# Fitting a helical minibinder to a bacterial DUF86 protein

The target, a bacterial DUF86 domain-containing protein: MRIPDRIRVEHIDEAISEIESYIAGVTEEEFRESSLIRSATIRQFEIIGEAANAVSEEFENQHPEIPWRLWANFRNVLIHQYFGVDYAEVYKTVQNDMPELKSHIRNILSHSQAES

The starting binder, 93 residues long: LEGLPPEERRRVIRERIRREVREFRHRLAKLARQLIEQILENEEMYNSLSDEEREIFDRFVEVVYGGDSVSDEAFFDGVEAGSALYGRLRARQ

Predicted starting complex, target first:
């Protein structure tokens, strides 16, 4: 059975909430220096990207406000970043790109018929 | 926002969205550069590229370093294929 698109969106929402809890009060310098916070954050971006890649084409067409391929490819690049990751860019993604994603995801979830 | 005619407002909003997507794309490109550099710095990995793999790698370099002249579609396709190639090269280590 295929996982419904709305469940994929819920997974993204949950992952965003996890990242927010990890990053609360954390500076860029602290982020770069904490392997625990970095690893946890990257894991959640993997979940976000996997979900973004897995939503149906129909759902993507209904929600062009979300750059689904950008989030999917962000994961594709991150899963290989074992050596010398530019964590400043990851932190900037949390600060600059994730809030828009959160807004769009919450808008979808606030409508009981978002999948239609 | 305020005082703009409807047609101009629509254009401004669309330009803002394009700018935000482009900025995220640039961050992704900067991260992807690290994969390219790791391939270039590893002579065994670089020299192991087949002809077909070299075409993928060259396209990956082209889209990652090509800046705003590269369409979003070409960028996404190139990064998807290039990151998958990197994964295969790492597995061969």
């Amino acid at each position: 059975m295929r996982i419904p698109d709305r469940i994929r969106v819920e997974h993204i929402d949950e992952a965003i909430s996890e990242i927010e809890s990890y990053i609360a009060g954390v500076t860029e310098e602290e982020f770069r220096e904490s392997s625990l916070i970095r690893s946890a954050t990257i894991r959640q971006f993997e979940i976000i990207g996997e979900a973004a890649n897995a939503v149906s084409e129909e759902f993507e067409n209904q929600h062009p406000e979300i750059p689904w391929r950008l989030w999917a490819n962000f994961r594709n690049v991150l899963i290989h970043q074992y050596f010398g990751v530019d964590y400043a860019e990851v932190y900037k993604t949390v600060q600059n790109d994730m809030p828009e994603l959160k807004s769009h995801i919450r808008n979808i979830l606030s409508h009981s018929q978002a999948e239609s | 926002l305020e005082g703009l005619p409807p047609e101009e407002r629509r254009r401004v909003i669309r330009e803002r969205i394009r700018r935000e997507v482009r900025e995220f794309r640039h961050r992704l490109a900067k991260l992807a550069r690290q994969l390219i550099e790791q391939i270039l710095e590893n002579e065994e990995m670089y020299n192991s590229l087949s002809d077909e793999e070299r075409e993928i790698f060259d396209r990956f370099v082209e889209v990652v370093y090509g800046g705003d002249s590269v369409s979003d579609e070409a960028f996404f396709d190139g990064v998807e294929a290039g990151s998958a190639l990197y994964g295969r090269l790492r597995a061969r280590q």

The site on the target combines a helical surface, including L70, N73, F74 and V77, with a loop running from H80 to D86. Charged target residues such as R69, E89, D97 and E100 lie around it. The binder meets this site with its helices 1 and 4.

Every structure and outcome here is a computer prediction, with no lab measurement behind it. Each mutant is compared with the template, meaning the best design up to that point.

## The H80 loop and the neighboring helix

Y86W, on binder helix 4, comes out behind in the prediction. The original tyrosine packs against the target's H80. Tryptophan keeps that contact and adds a hydrogen bond to the H80 backbone, as does the binder's R90. The contacts don't explain the setback, though the larger ring may be awkward to accommodate.

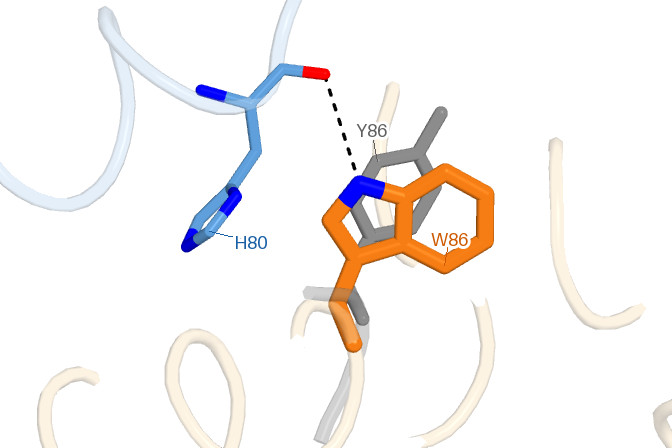
Y86W beside the target's H80, with the old side chain in gray, the new one in orange and target residues in blue. In every panel, a dashed line is a polar contact in that particular model; the text counts only contacts that most of the models share.

V21A/L40E, a pair of changes in helix 1, ranks higher and becomes the template. Valine rests against the target's L70, which the smaller alanine only grazes. Position 40 makes no lasting contact with the target as either leucine or glutamate, and the binder's Q38 loses its hydrogen bond to the target's F83 backbone. Nothing here accounts for the gain, and neither change can be credited alone.

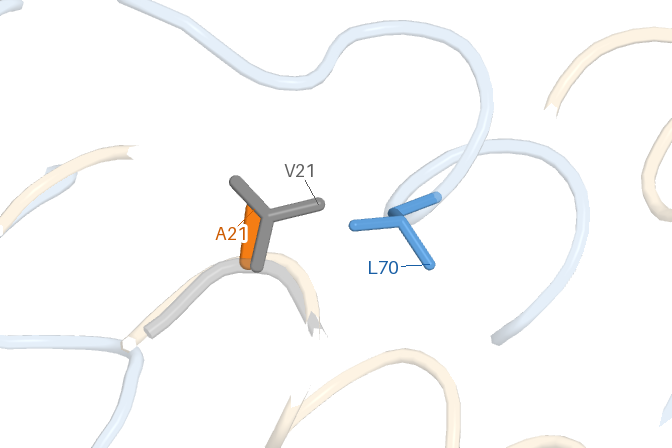
V21A and the target's L70.

With L35E, also in helix 1, the design ranks lower. Leucine covers the target's V77, whereas glutamate lies against Q81. The binder's S83 also trades its packing on the target's N76 for a hydrogen bond to H80. A charged side chain is probably a poor substitute for a hydrophobic one next to valine, and L35 stays.

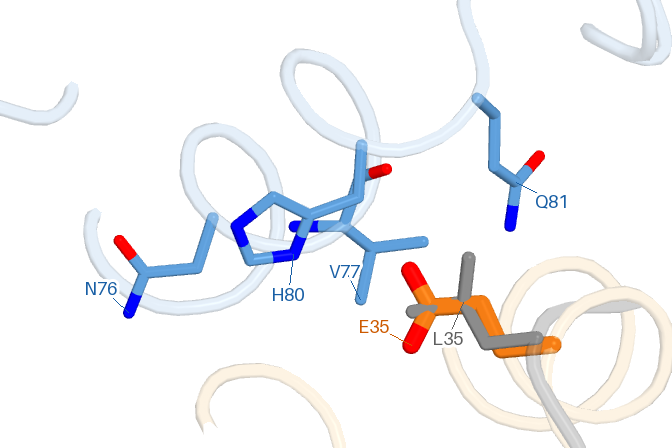
L35E with the target's N76, V77, H80 and Q81.

## The acidic edge at D97 and E100

E20R/R27Q, in helix 1, falls far behind the template. Originally, the binder's E20 sits near the like-charged E100 of the target, while R27 packs on the target's K92 and forms a salt bridge with D97. The mutant is modelled in a different pose. Its R20 pairs with the target's E18 and lies against A40, R43 and I47, and its Q27 makes only glancing contacts. Losing the D97 bridge is a plausible cause, but the pair cannot establish that.

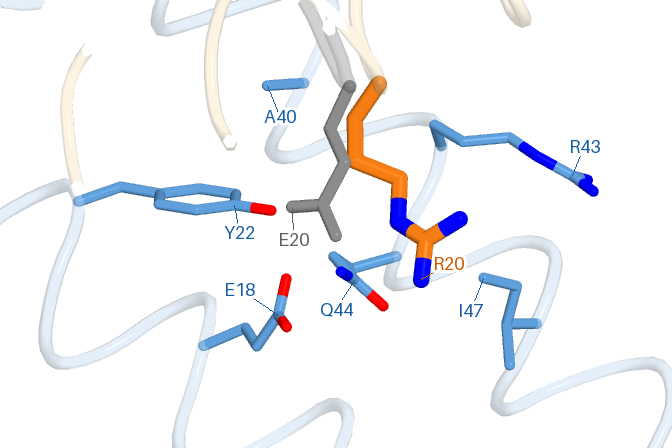
E20R among the target's E18, A40, R43 and I47, with the old binder laid onto the new pose.

R27N on its own also ranks far lower. The binder again shifts, and the asparagine hydrogen-bonds to the target's E46. Asparagine and glutamine are both neutral and shorter than arginine, so the two mutants suggest that a long, positive side chain reaching D97 helps hold the pose.

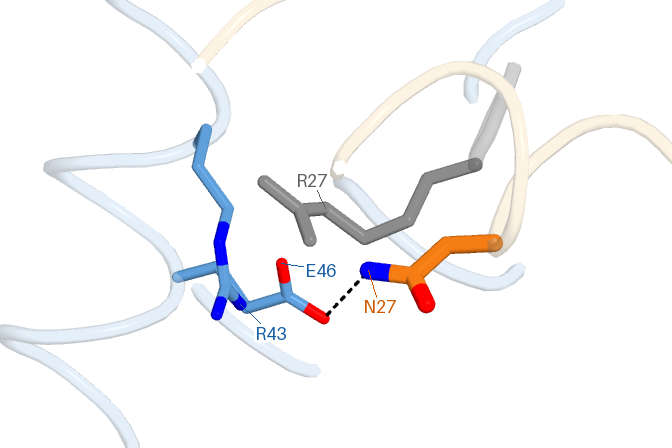
R27N near the target's R43 and E46, with the old binder laid onto the new pose.

## Q81 and the hydrophobic patch

Q34T, further along helix 1, comes out ahead and is carried forward. Glutamine hydrogen-bonds to the backbone of the target's G84, while threonine bonds to Q81. The binder's Q38 gains hydrogen bonds to the target's Q81 and F83 backbone, and L31 gives up a backbone bond to Q81 while gaining packing on D86. The shorter polar side chain seems to let the helix settle better against this loop.

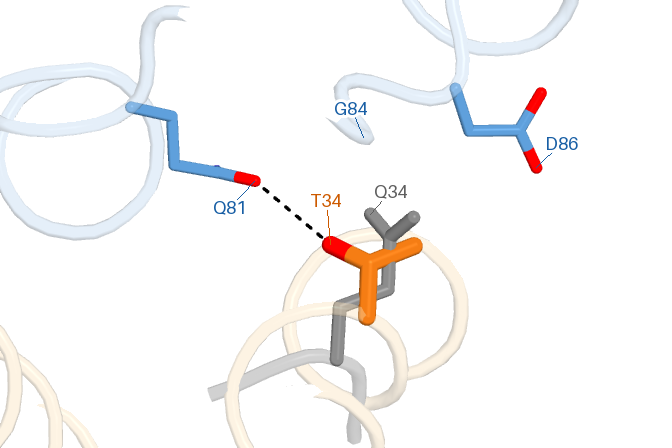
Q34T with the target's Q81, G84 and D86.

For F24A/R90K, the prediction is a large drop. In the template, F24 of helix 1 nestles among the target's L70, W71, F74, T93 and D97, and R90 of helix 4 hydrogen-bonds to the H80 backbone. In the mutant's altered pose, A24 touches the target's S39 and K90 has no stable partner. Stripping an aromatic ring from a largely hydrophobic patch is the likelier cause, although neither change is tested alone.

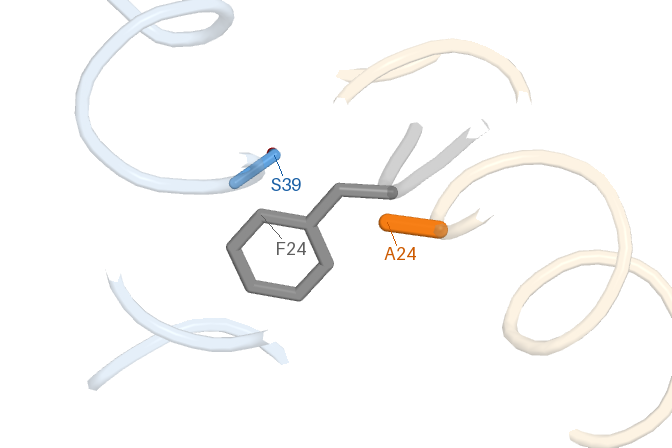
F24A and the target's S39, with the old binder laid onto the new pose.

## The two ends of the site

Y86T ranks level with the template, which stays as it is. The helix 4 tyrosine now packs on the target's H80 and Q81, and threonine keeps only H80. Nearby gains and losses may cancel: the binder's L35 picks up H80, for instance, while Q38 loses its bond to Q81.

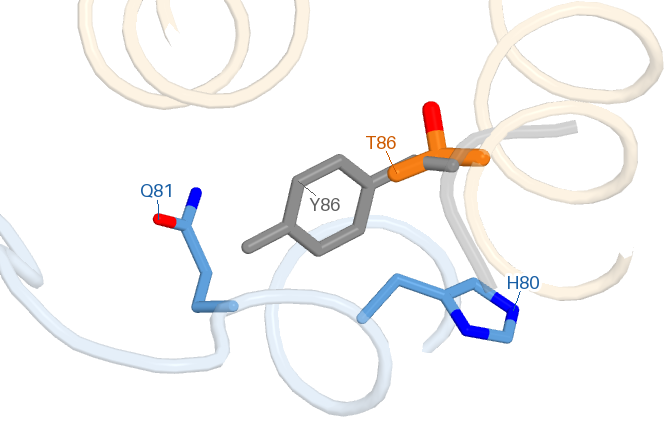
Y86T beside the target's H80 and Q81.

Y86S likewise comes out about even, although serine hardly reaches the target's H80. The same shifts occur at the binder's L35 and Q38. Position 86 appears to tolerate a smaller side chain more readily than the bulkier tryptophan tried on the starting design.

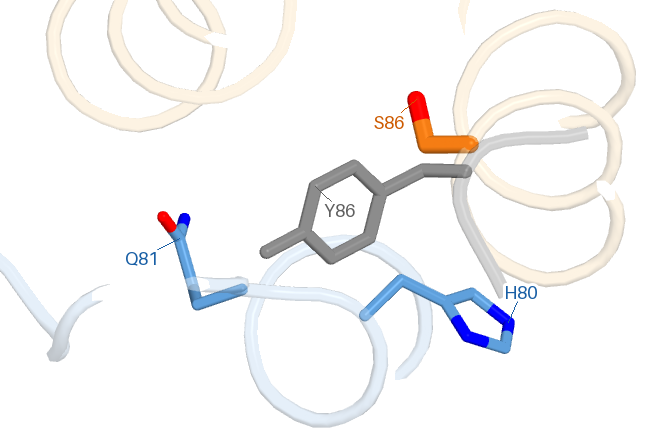
Y86S beside the target's H80 and Q81.

I17H, in helix 1 at the opposite end of the site, makes no real difference to the ranking and is not kept. Isoleucine leans on the target's E65, while histidine just brushes H104. This peripheral contact probably contributes little.

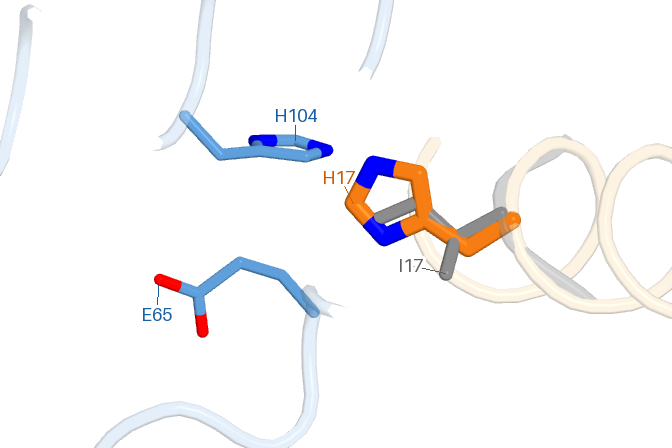
I17H with the target's E65 and H104.

## Helix 1 across F74

L31R/Q38H lands far behind. The template's L31 packs on the target's F74, D86 and E89, and its Q38 hydrogen-bonds to Q81 and the F83 backbone. The mutant docks differently, with R31 against the target's H80 and F83, bonding to the H80 backbone, and H38 without a regular contact. Arginine may be unwelcome against F74, but the loss of Q38's bonds could matter too.

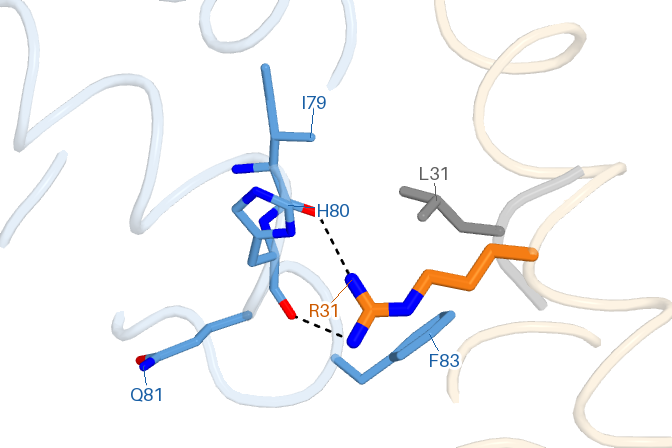
L31R near the target's H80, Q81 and F83, with the old binder laid onto the new pose.

R25Q/L31A ranks far lower as well. The template's R25 lies along the target's L70. In the changed pose, Q25 has no consistent partner, and A31 touches the target's F83 in place of F74. Both pairs remove L31, which points to a need for hydrophobic bulk there, though each includes a second change that could be responsible.

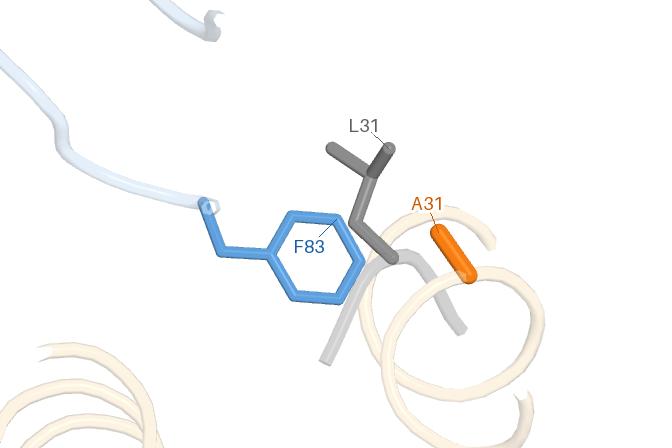
L31A and the target's F83, with the old binder laid onto the new pose.

## Helix 4 along R69 and N73

F76N moves ahead in the prediction and becomes the template. Phenylalanine packs on the target's R69 and L70. Asparagine keeps R69 and forms hydrogen bonds with the target's N73, including one involving backbone. The binder's L28 and F75 take up contact with L70, although F24, L31 and Q38 lose some contacts. A small amide plausibly suits the polar N73, while neighboring residues keep the hydrophobic L70 covered.

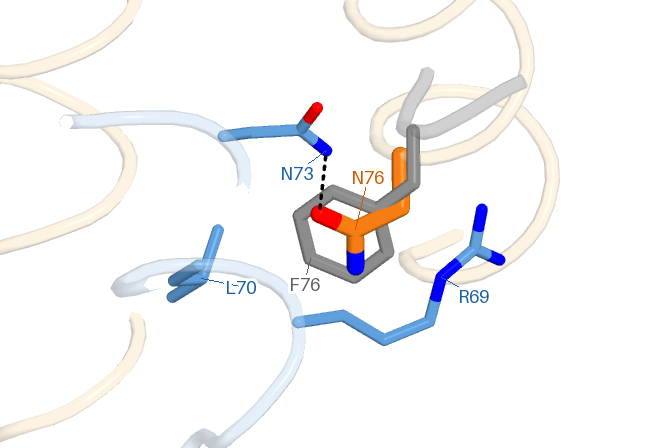
F76N with the target's R69, L70 and N73.

S83T leaves the ranking essentially unchanged and is not adopted. Serine packs on the target's N76. Threonine, with its extra methyl group, also reaches V77 and makes a backbone hydrogen bond to H80. However, the binder's L31 and A32 lose contact with V77, so the packing may simply be redistributed.

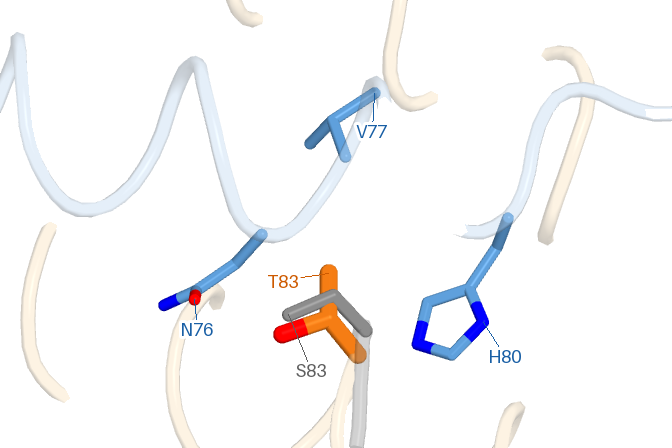
S83T with the target's N76, V77 and H80.

## The margins at E100 and H80

E20M, in helix 1, comes out neither ahead nor behind, so E20 remains. Methionine still packs on the target's E100 but removes the like-charge pairing, and the binder's R16 gains a salt bridge to E100. That repulsion is apparently a small cost, perhaps because water screens it.

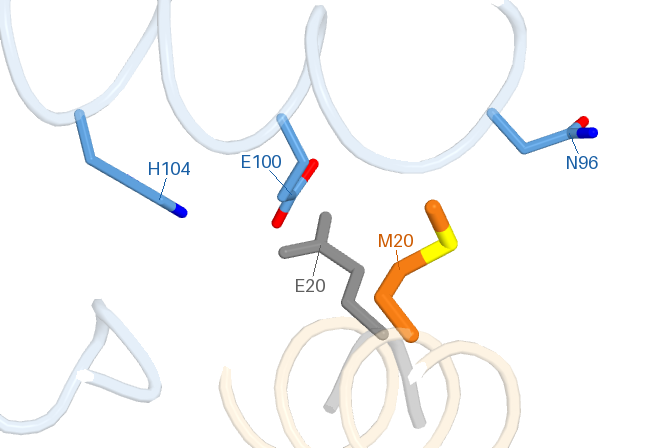
E20M with the target's N96, E100 and H104.

E73R/R90N, both in helix 4, ranks about the same and is also set aside. Position 73 only skims the target's R69, whichever charge it carries. R90 by now has little contact with the target's H80 and Y82, and N90 adds a hydrogen bond to the H80 backbone without evident benefit.

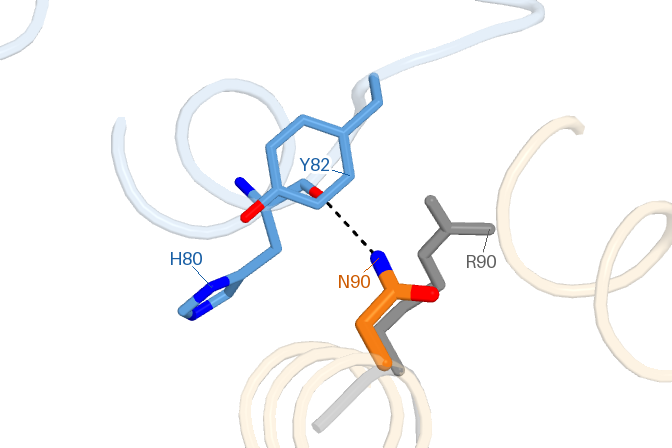
R90N beside the target's H80 and Y82.

## What the target wants

The best design carries V21A/Q34T/L40E/F76N. It ranks far above the start, and its interface is predicted with confidence.

Its sequence is: LEGLPPEERRRVIRERIRREAREFRHRLAKLARTLIEQIEENEEMYNSLSDEEREIFDRFVEVVYGGDSVSDEAFNDGVEAGSALYGRLRARQ

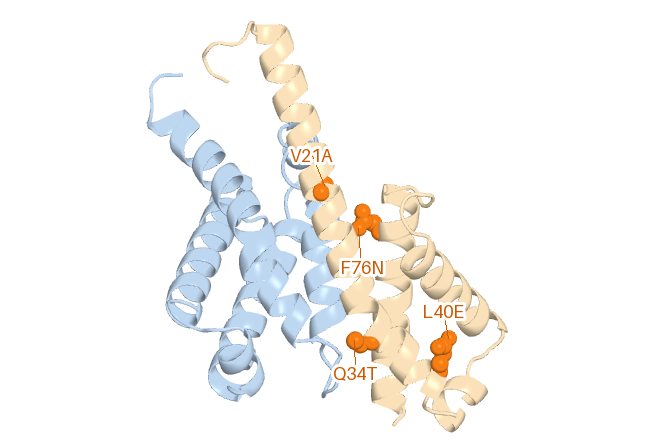
The whole final complex, with the target in pale blue, the binder in pale orange and side chains that differ from the start as orange spheres.

The predictions favor a hydrophobic stripe on helix 1, with the binder's F24, L28, L31 and L35 covering the target's L70, W71, F74 and V77. L35 has direct support from a single change. The case for F24 and L31 rests on paired changes, and that for L28 on contacts alone.

Around this stripe, they favor arginine at binder position 27 to reach the target's D97, threonine at 34 for Q81, and asparagine at 76 for N73. The model also keeps salt bridges from the binder's D77 and E80 to the target's R69, and from K30 to E89, though these are untested.

Binder positions 17, 20, 73, 83 and 90 look more forgiving, and 86 accepts small polar residues. The predictions argue against tryptophan at 86, a negative charge at 35, a neutral amide at 27 and, more tentatively, shrinking F24 or making L31 small or charged.